# Reading a Nanobody Interface: Gamma-Glutamylcyclotransferase

The target is a bacterial gamma-glutamylcyclotransferase, an enzyme of the family that releases 5-oxoproline from gamma-glutamyl compounds. The sequence used may be one domain of it.

Target sequence: MERLFIYGTLQPGGPNEHVLTAIGGEWEPAVIKGNLMEAGWGASMGYPGLILDDRGNDVQGHVFASSNLSAKWADLDAFEGEEYERIVAPVTLLTGEQVQAHVYVLRA

The binder is a nanobody, a single antibody domain with three variable loops (CDR1 to CDR3).

Starting design: QVQLQESGGGLVQPGGSLRLSCSASGSTFSILRMGWYRQALGKQRELVANIGKGGTAFYIDSVKGRFTISRDNAKNMVYLQMNSLKPEDTAVYFCNAQLGGGVYPLEEYDYWGQGTQVTVSS

Structure prediction before any mutation:
Amino acid sequence: MERLFIYGTLQPGGPNEHVLTAIGGEWEPAVIKGNLMEAGWGASMGYPGLILDDRGNDVQGHVFASSNLSAKWADLDAFEGEEYERIVAPVTLLTGEQVQAHVYVLRA
Amino acid sequence: QVQLQESGGGLVQPGGSLRLSCSASGSTFSILRMGWYRQALGKQRELVANIGKGGTAFYIDSVKGRFTISRDNAKNMVYLQMNSLKPEDTAVYFCNAQLGGGVYPLEEYDYWGQGTQVTVSS
């Protein structure tokens, strides 16, 4: 069983949700500590995304939990692109439980 | 701003091939993720394939091995080569450009073409 924290277009109801529903799994609302960087103005600024910071803001999202994720990491890495890296970090479920999840963050 | 124009759609028999092209205007093409979405009659628009600025491609399972996305940054072009076409591939195909991937929260950097019809019918 692996977990992915999602805070963008892959979320339930989002425009790319079908990418994850094709994998099969369960969603739970969750938060991760960090800062969302907004997209720049074309080529003059950085890409949008998360920078982790344990003293940062609560970034709202979902945990996707699935036993099928291990076979799909390469596809998901390709979907997200080289501007992002996948790391493991703590996230907090709405129950208050803290779990470890993969998350795509801005590459430094 | 980016403007996108698709071409290459048409009517083809099952097992046939088509190549879709998307021309992009604007100097920011090389930093954008480019993609193809499709919308069949009565269905929601869905991703088919995308390609990052460095050329790494993603495909949904139903088109893997049959479709190839590519980009030419010098010509501001994106292509979708569609082989072994099936009736279920029938849809309007839209070229898309985004800043960022699935983590992109802002719609103001999400650009769409007008669409080109692909019909696979015997």

Residues are numbered sequentially along each chain, not by an antibody scheme. Every structure and every binding outcome here is computed, not measured in a laboratory.

In the starting model, CDR3 lies along the target's Tyr7, Thr9, Pro48, Glu80 and Tyr84. In CDR2, Phe58 sits in a greasy patch formed by the target's Val19, Ala78 and Phe79, beside Asp75. CDR1 adds Arg33, whose side chain hydrogen-bonds to the backbone of the target's Ala78 and Phe79. At the framework edge, Asp61 and Lys64 form salt bridges with the target's Lys72 and Asp75.

Each trial changes the parent, meaning the best design so far. A mutation is carried forward only if its variant is predicted to beat the parent.

## Trial 1: Tyr109Asp

Tyr109, late in CDR3, rests against the target's Ala39. The mutation replaces its ring with a small acid. What happens to binding in the Tyr109Asp variant?

It likely stays put, so the parent is unchanged. Asp109 gives up Ala39 but hydrogen-bonds to the target's Trp41, while the binder's Lys53 gains a salt bridge with Glu83. These gains may offset the lost ring contact.

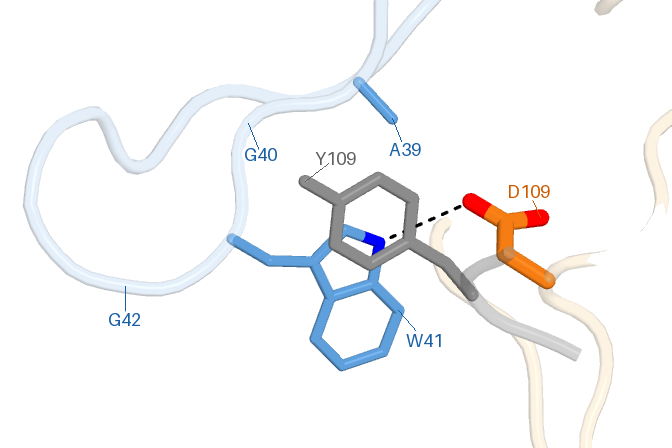
Close-up of Tyr109Asp near the target's Ala39 and Trp41, with the old side chain gray, the new one orange and the target's residues blue. Only one of the repeated predictions is pictured each time, with dashes for its possible hydrogen bonds; some don't hold up in repeat predictions, and the text doesn't count them.

## Trial 2: Lys53Arg and Thr56Ile

Both positions are in CDR2. Lys53 hydrogen-bonds to the target's Tyr47 and lies against Glu82; Thr56 touches Ala78. Rate Lys53Arg with Thr56Ile as positive, negative or null for affinity.

Positive, most likely, and the pair becomes part of the new parent. Arg53 now forms salt bridges with both Glu82 and Glu83, and Ile56 keeps the Ala78 contact with a greasier side chain. Better charge pairing may help, though the two mutations are not separated.

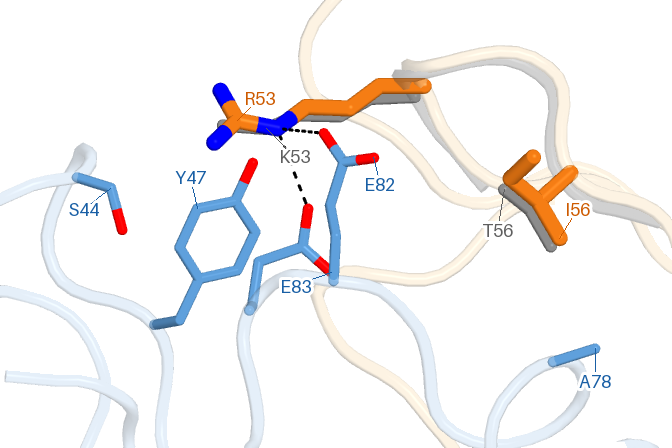
Close-up of Lys53Arg and Thr56Ile, with the target's Tyr47, Ala78, Glu82 and Glu83.

## Trial 3: Phe58Met and Gly101Arg

Phe58, in CDR2, fills the patch formed by the target's Val19, Asp75, Ala78 and Phe79. Gly101, in CDR3, only grazes Phe79, Glu80 and Tyr84. Pick the right word for this double variant's predicted binding: stronger or weaker?

Weaker, by a large margin; the parent stays. The model can no longer place the binder reliably, so there are no new contacts to read. Losing an aromatic ring from a greasy patch and adding a bulky charge in CDR3 are both plausible causes.

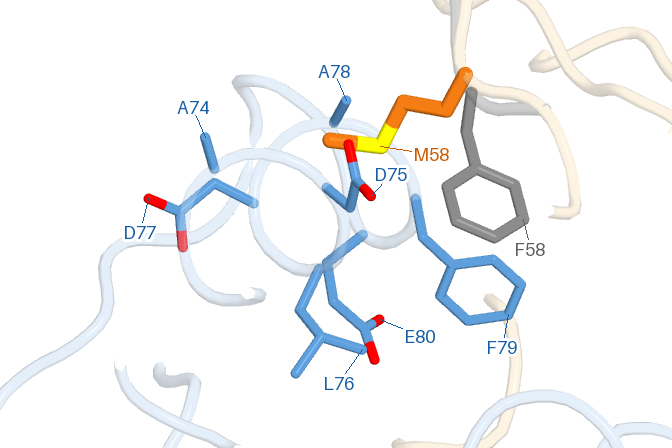
Close-up of Phe58Met, the variant laid onto the earlier design's pose, near the target's Asp75, Ala78 and Phe79.

## Trial 4: Gly54Tyr and Gly102Ala

Gly54, in CDR2, lightly meets the target's Glu82. Gly102, in CDR3, makes backbone hydrogen bonds to Thr9 and Glu80. What's the effect of Gly54Tyr with Gly102Ala on binding?

Negative, and strongly so by prediction; the parent stays. Tyr54 lies over Glu82, and Ala102 touches Phe79 but loses the bond to Glu80. Meanwhile, Arg53 loses its salt bridges with Glu82 and Glu83. The bulky new neighbor at 54 may disturb that charge pairing.

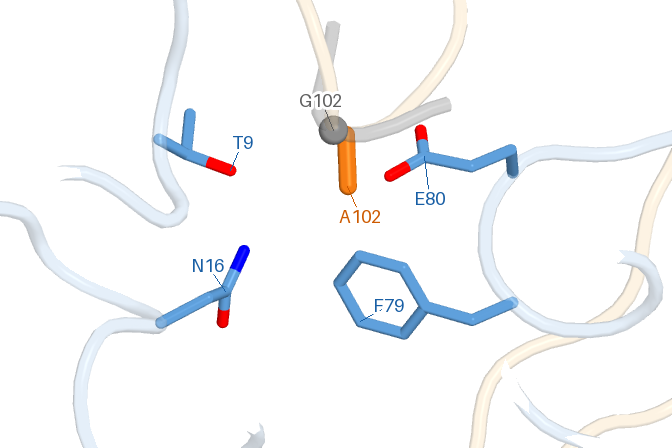
Close-up of Gly102Ala, with the target's Thr9, Asn16, Phe79 and Glu80.

## Trial 5: Arg53Tyr

This mutation stands alone. Arg53, in CDR2, holds salt bridges with the target's Glu82 and Glu83. Should one expect Arg53Tyr to boost binding?

No, expect a steep decline; the parent keeps its arginine. Tyr53 finds no lasting contact with the target. The likely reason is charge: tyrosine is neutral and cannot pair with two acids as arginine does.

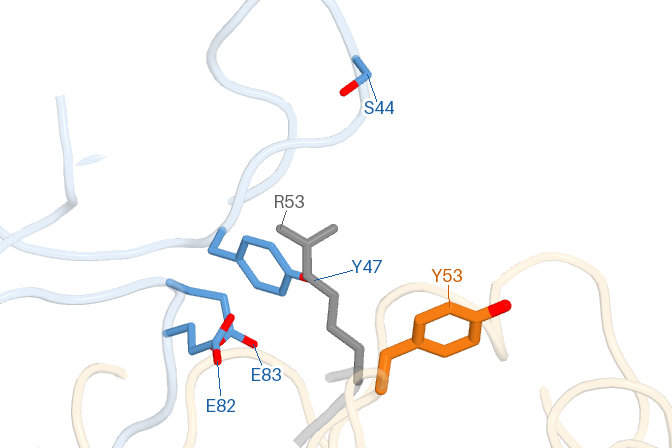
Close-up of Arg53Tyr, with the target's Tyr47, Glu82 and Glu83.

## Trial 6: Arg33Leu and Gly54Arg

Arg33, in CDR1, uses its side chain to hydrogen-bond to the backbone of the target's Ala78 and Phe79. Gly54, in CDR2, lies lightly near Glu82. Is Arg33Leu with Gly54Arg tolerated without loss of affinity?

No, a large loss is predicted, and the parent stays. No trustworthy placement remains to show what the new side chains do. Leucine cannot make hydrogen bonds through its side chain, which may matter here, but the share due to Arg54 is unknown.

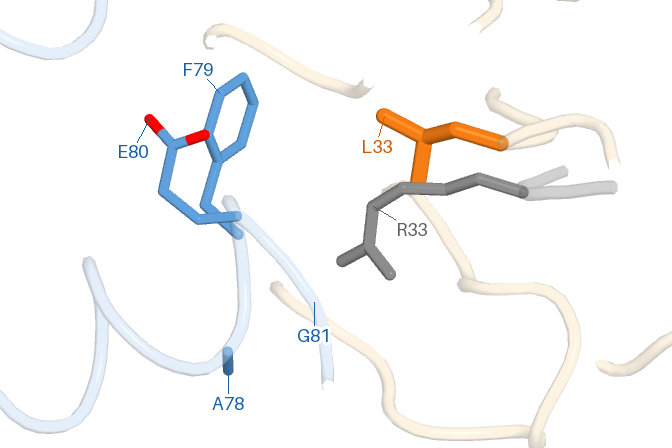
Close-up of Arg33Leu, with the target's Ala78, Phe79 and Glu80.

## Trial 7: Asn50Tyr and Leu99Trp

Asn50, in CDR2, hydrogen-bonds through its side chain to the backbone of the target's Phe79. Leu99, in CDR3, nestles against Tyr47 and Pro48. What happens to binding in the Asn50Tyr and Leu99Trp variant?

It likely goes down, and far down; the parent stays. The predicted complex is too uncertain to assign contacts. Both mutations put a large ring where a smaller side chain sat, so crowding is a reasonable guess, at either site or both.

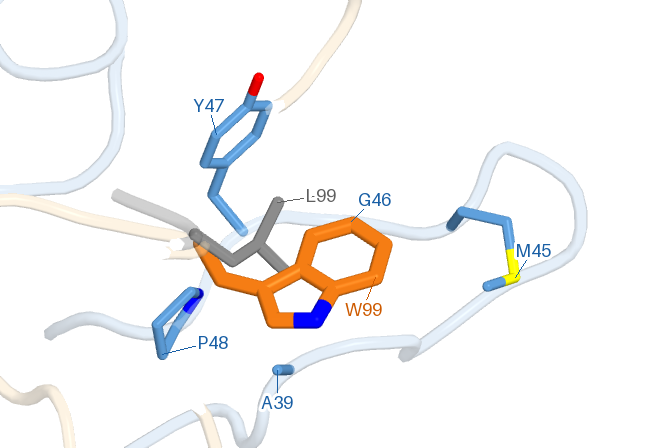
Close-up of Leu99Trp, with the target's Met45, Tyr47 and Pro48.

## Trial 8: Arg33Val and Tyr104Leu

Arg33, in CDR1, again bonds to the backbone of the target's Ala78 and Phe79. Tyr104, in CDR3, lies against Leu36 and Pro48. Rate Arg33Val with Tyr104Leu as positive, negative or null for affinity.

Negative, most likely, and severely so; the parent stays. The binder has no dependable position in the model. Valine, like leucine in Trial 6, has no polar group to replace arginine's hydrogen bonds, though Tyr104Leu may share the blame.

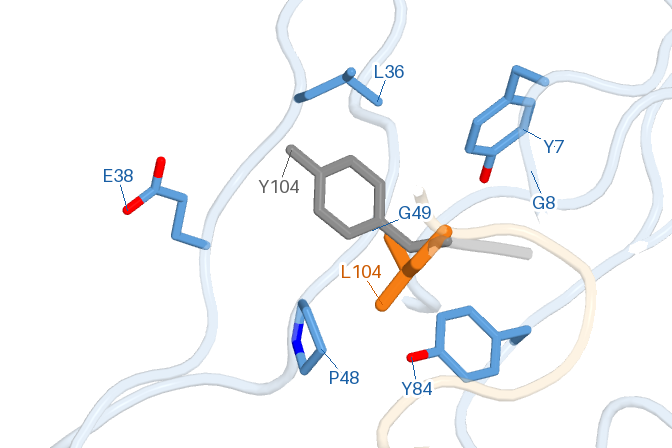
Close-up of Tyr104Leu, with the target's Leu36, Pro48 and Tyr84.

## Trial 9: Gly102Lys and Tyr104Met

Both positions are in CDR3. Gly102 makes backbone hydrogen bonds to the target's Thr9 and Glu80, while Tyr104 touches Leu36 and Pro48. Pick the right word for this variant's predicted binding: stronger or weaker?

Weaker, so the parent stays. Yet Lys102 keeps those backbone bonds and also touches Phe79, while Met104 keeps both its neighbors and adds Gly49. The listed contacts do not explain the decline.

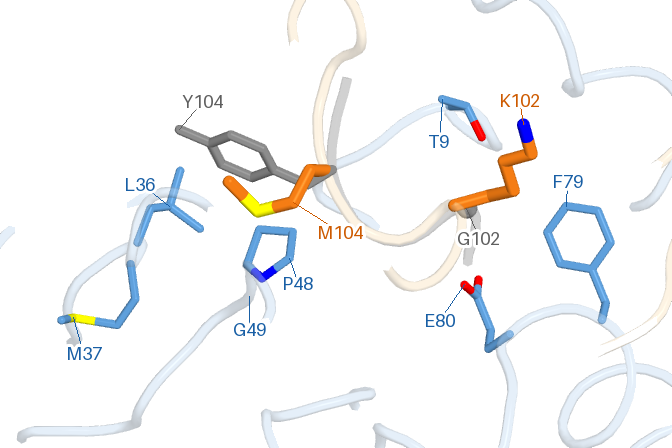
Close-up of Tyr104Met and Gly102Lys, with the target's Thr9, Leu36, Pro48 and Phe79.

## Trial 10: Val103Gly

Val103, in CDR3, touches the target's Tyr7, Glu80, Tyr84 and Tyr104, and its backbone hydrogen-bonds to Gly8 and Glu80. The mutation removes the whole side chain. What's the effect of Val103Gly on binding?

Positive, by prediction, and glycine joins the parent. Gly103 keeps a backbone bond to Glu80 and trades Gly8 for Thr9. Nearby, Gly101 gains a backbone bond to Tyr84, and Gly102 gains bonds to Asn16 and Phe79. A smaller residue may let the loop settle closer to the target.

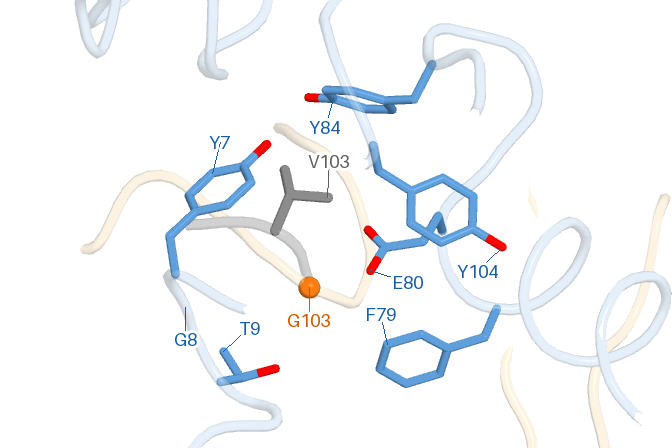
Close-up of Val103Gly, with the target's Tyr7, Thr9, Glu80 and Tyr84.

## Trial 11: Gly100Pro and Gly103Tyr

Gly100, in CDR3, skims the target's Tyr47, Pro48 and Tyr84. Gly103, in the same loop, makes backbone hydrogen bonds to Thr9 and Glu80. Should one expect Gly100Pro with Gly103Tyr to boost binding?

No, expect a large decline; the parent stays. Pro100 does gain contacts with Tyr47, Glu83 and Tyr84, but Tyr103 leaves Thr9 and Glu80 and lies against Leu36 instead. Its bulk may push the loop away from those backbone bonds.

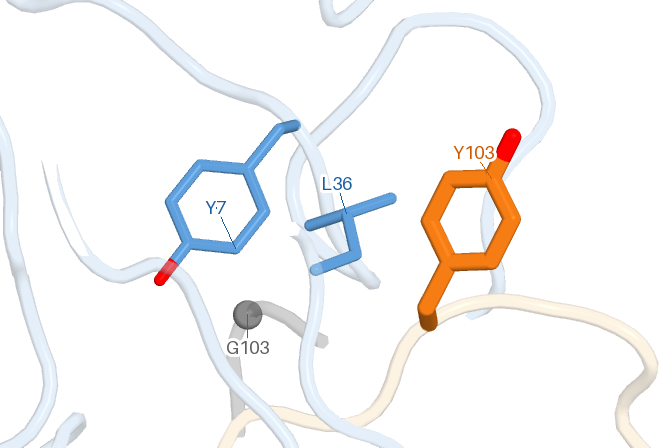
Close-up of Gly103Tyr, the old binder laid onto the new pose, with the target's Tyr7 and Leu36.

## Trial 12: Gly54Asp and Gly103Ala

Gly54, in CDR2, makes a backbone hydrogen bond to the target's Glu82. Gly103, in CDR3, does the same with Thr9 and Glu80. Is Gly54Asp with Gly103Ala tolerated without loss of affinity?

No, some affinity is predicted to be lost, and the parent stays. Asp54 brings a negative charge up to the negative Glu82, a likely source of repulsion. Ala103 touches Tyr7 and bonds to Gly8 rather than Thr9, while Gly102 loses its bonds to Asn16 and Phe79, so either mutation could contribute.

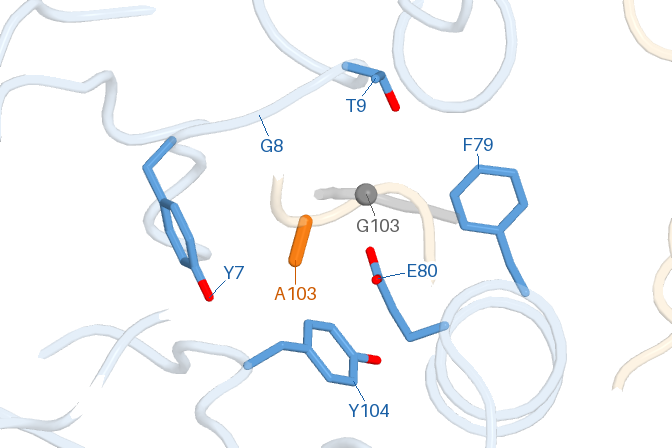
Close-up of Gly103Ala, with the target's Tyr7, Gly8, Thr9 and Glu80.

## Trial 13: Gly54Ser and Tyr104Gln

Gly54, in CDR2, has its backbone bond to the target's Glu82. Tyr104, in CDR3, touches Tyr7, Leu36, Pro48 and Gly49 and hydrogen-bonds to Glu38. What happens to binding in the Gly54Ser and Tyr104Gln variant?

It likely goes up, and both mutations enter the parent. Ser54 hydrogen-bonds to Glu82, and Gln104 bonds to Tyr7 and Glu80 while touching Tyr84. Small, uncharged polar groups seem to suit these acidic surroundings, but the trial cannot say which mutation matters more.

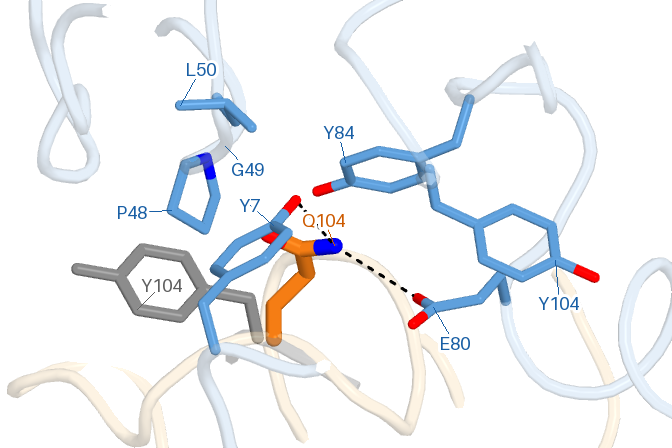
Close-up of Tyr104Gln, with the target's Tyr7, Pro48, Glu80 and Tyr84.

## Trial 14: Gly102Phe and Glu107Arg

Gly102, in CDR3, makes backbone hydrogen bonds to the target's Thr9, Asn16 and Phe79. Glu107, near the loop's end, rests on Pro48. Rate Gly102Phe with Glu107Arg as positive, negative or null for affinity.

Null, most likely; the parent stays. Phe102 keeps the bonds to Thr9 and Asn16 and swaps the one to Phe79 for side-chain contact. Arg107 leaves Pro48 and only brushes Leu36. The ring contact may compensate for what is lost.

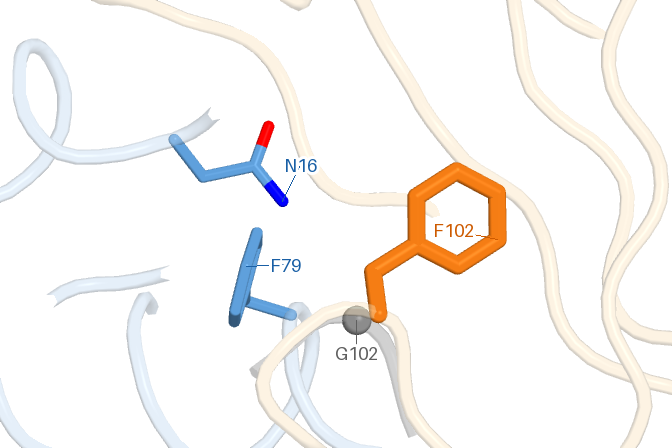
Close-up of Gly102Phe, with the target's Asn16 and Phe79.

## Trial 15: Asn50Tyr and Gly101Leu

Asn50, in CDR2, now only skirts the target's Ala78 and Phe79. Gly101, in CDR3, makes a backbone hydrogen bond to Tyr84. Pick the right word for this variant's predicted binding: stronger or weaker?

Weaker, and by a wide margin; the parent stays. The modelled arrangement is not firm enough to read contacts from. Each mutation adds considerable bulk, which is the likely trouble, but the pair does not show where.

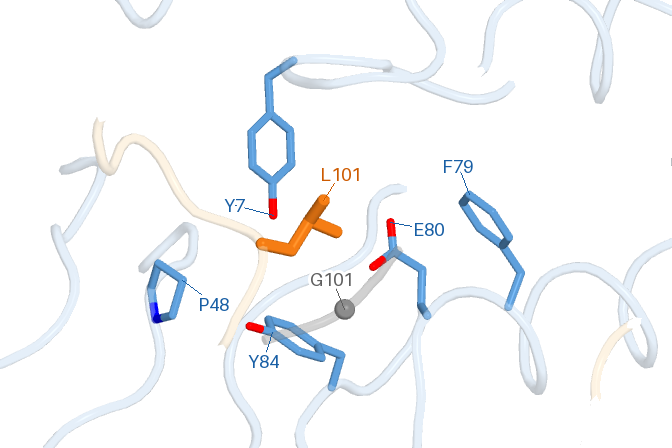
Close-up of Gly101Leu, the variant laid onto the earlier design's pose, with the target's Phe79, Glu80 and Tyr84.

## Trial 16: Arg33Asn and Ile56Ala

Arg33, in CDR1, hydrogen-bonds through its side chain to the backbone of the target's Ala78. Ile56, in CDR2, leans on the same Ala78. What's the effect of Arg33Asn with Ile56Ala on binding?

Negative, with a large predicted drop; the parent stays. Asn33 loses the bond and merely nears Glu83, and Ala56 has little hold on Ala78. Both new side chains are shorter, so reduced reach is a likely reason.

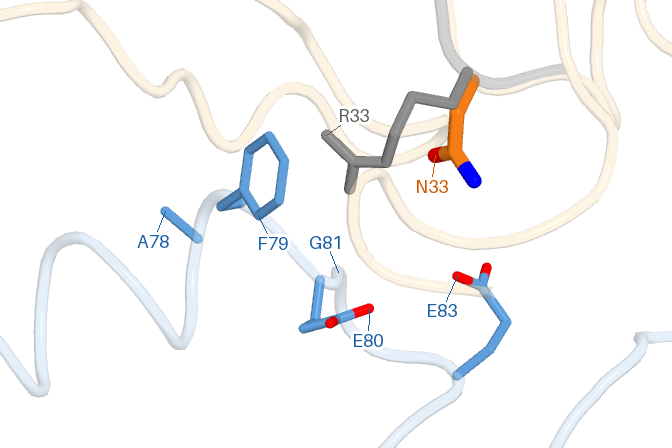
Close-up of Arg33Asn, with the target's Ala78, Phe79 and Glu83.

## Trial 17: Leu99Lys and Gly101Ser

Both positions are in CDR3. Leu99 lies against the target's Met45 and Tyr47, and Gly101 makes a backbone hydrogen bond to Tyr84. Should one expect Leu99Lys with Gly101Ser to boost binding?

No, expect a decline; the parent stays. Lys99 bonds to the backbone of Gly46 and Ser101 to Glu80, but Met45 and Tyr84 are given up, and Gly102 loses its bonds to Asn16 and Phe79. The new polar contacts probably do not repay those losses.

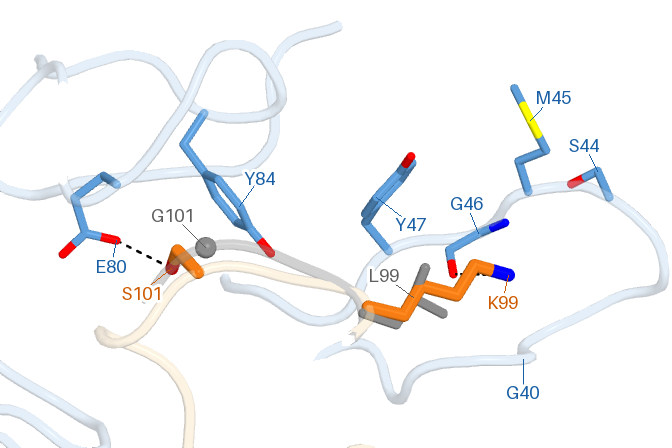
Close-up of Leu99Lys and Gly101Ser, with the target's Met45, Gly46, Tyr47 and Glu80.

## Trial 18: Gly101Tyr

Gly101, in CDR3, has its backbone hydrogen bond to the target's Tyr84, and this time it changes alone. Is Gly101Tyr tolerated without loss of affinity?

No, a large loss is predicted, and the parent stays. Tyr101 makes only faint contact with Thr9, Asn16, Glu80 and Tyr84, and neighboring Gly102 loses its bonds to Thr9, Asn16 and Phe79. The large side chain likely displaces the loop.

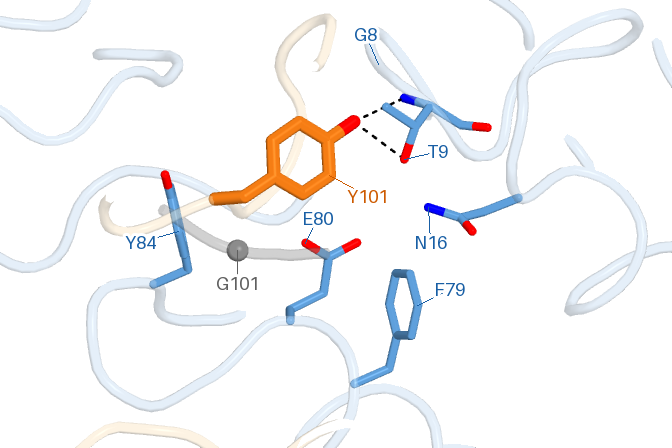
Close-up of Gly101Tyr, with the target's Thr9, Asn16, Glu80 and Tyr84.

## The design that remains

The best design is the parent set in Trial 13. It carries Lys53Arg, Gly54Ser, Thr56Ile, Val103Gly and Tyr104Gln, and is predicted to bind far better than the start.

Final design: QVQLQESGGGLVQPGGSLRLSCSASGSTFSILRMGWYRQALGKQRELVANIGRSGIAFYIDSVKGRFTISRDNAKNMVYLQMNSLKPEDTAVYFCNAQLGGGGQPLEEYDYWGQGTQVTVSS

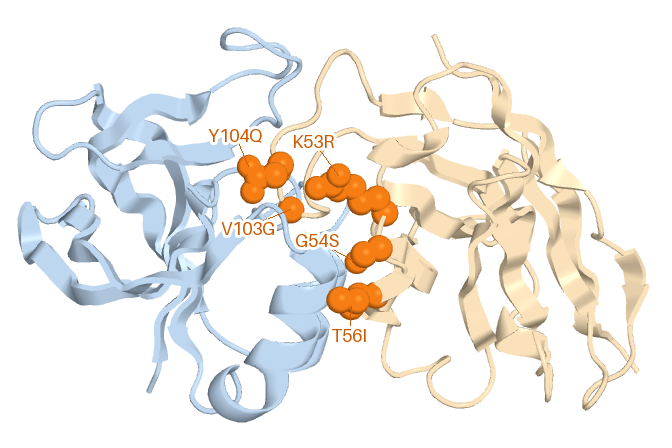
The whole final complex, target pale blue and binder pale orange, with the side chains that differ from the start shown as orange spheres.

## What this target wants from a binder

The predictions favor a positive charge at position 53, facing the target's Glu82 and Glu83. Arginine serves well, and tyrosine alone is costly. Next door, position 54 seems to want something small and uncharged, such as serine; tyrosine, arginine and aspartate all appear in weaker variants, though never alone.

Around the target's Ala78 and Phe79, the favored set is Arg33, Ile56 and Phe58. Every replacement of Arg33 accompanies a large predicted loss, but always with a second mutation, so its importance is likely rather than proven. The same caution covers Phe58 and Asn50.

In CDR3, glycine is favored at 101 and 103. Tyrosine at 101 fails on its own, and removing valine's side chain at 103 helps on its own. Position 102 is less clear: its backbone bonds recur, yet phenylalanine there comes with no predicted change. Leu99 suits the greasy side of Met45 and Tyr47, and glutamine at 104 looks better than leucine or methionine, again from paired mutations. Position 109 is forgiving, since tyrosine and aspartate come out about equal.

What to avoid, then, is bulk in the glycine stretch of CDR3, negative charge near Glu82, and any trade that gives up Arg53's salt bridges. New contacts alone are a poor guide: several weaker variants gain some.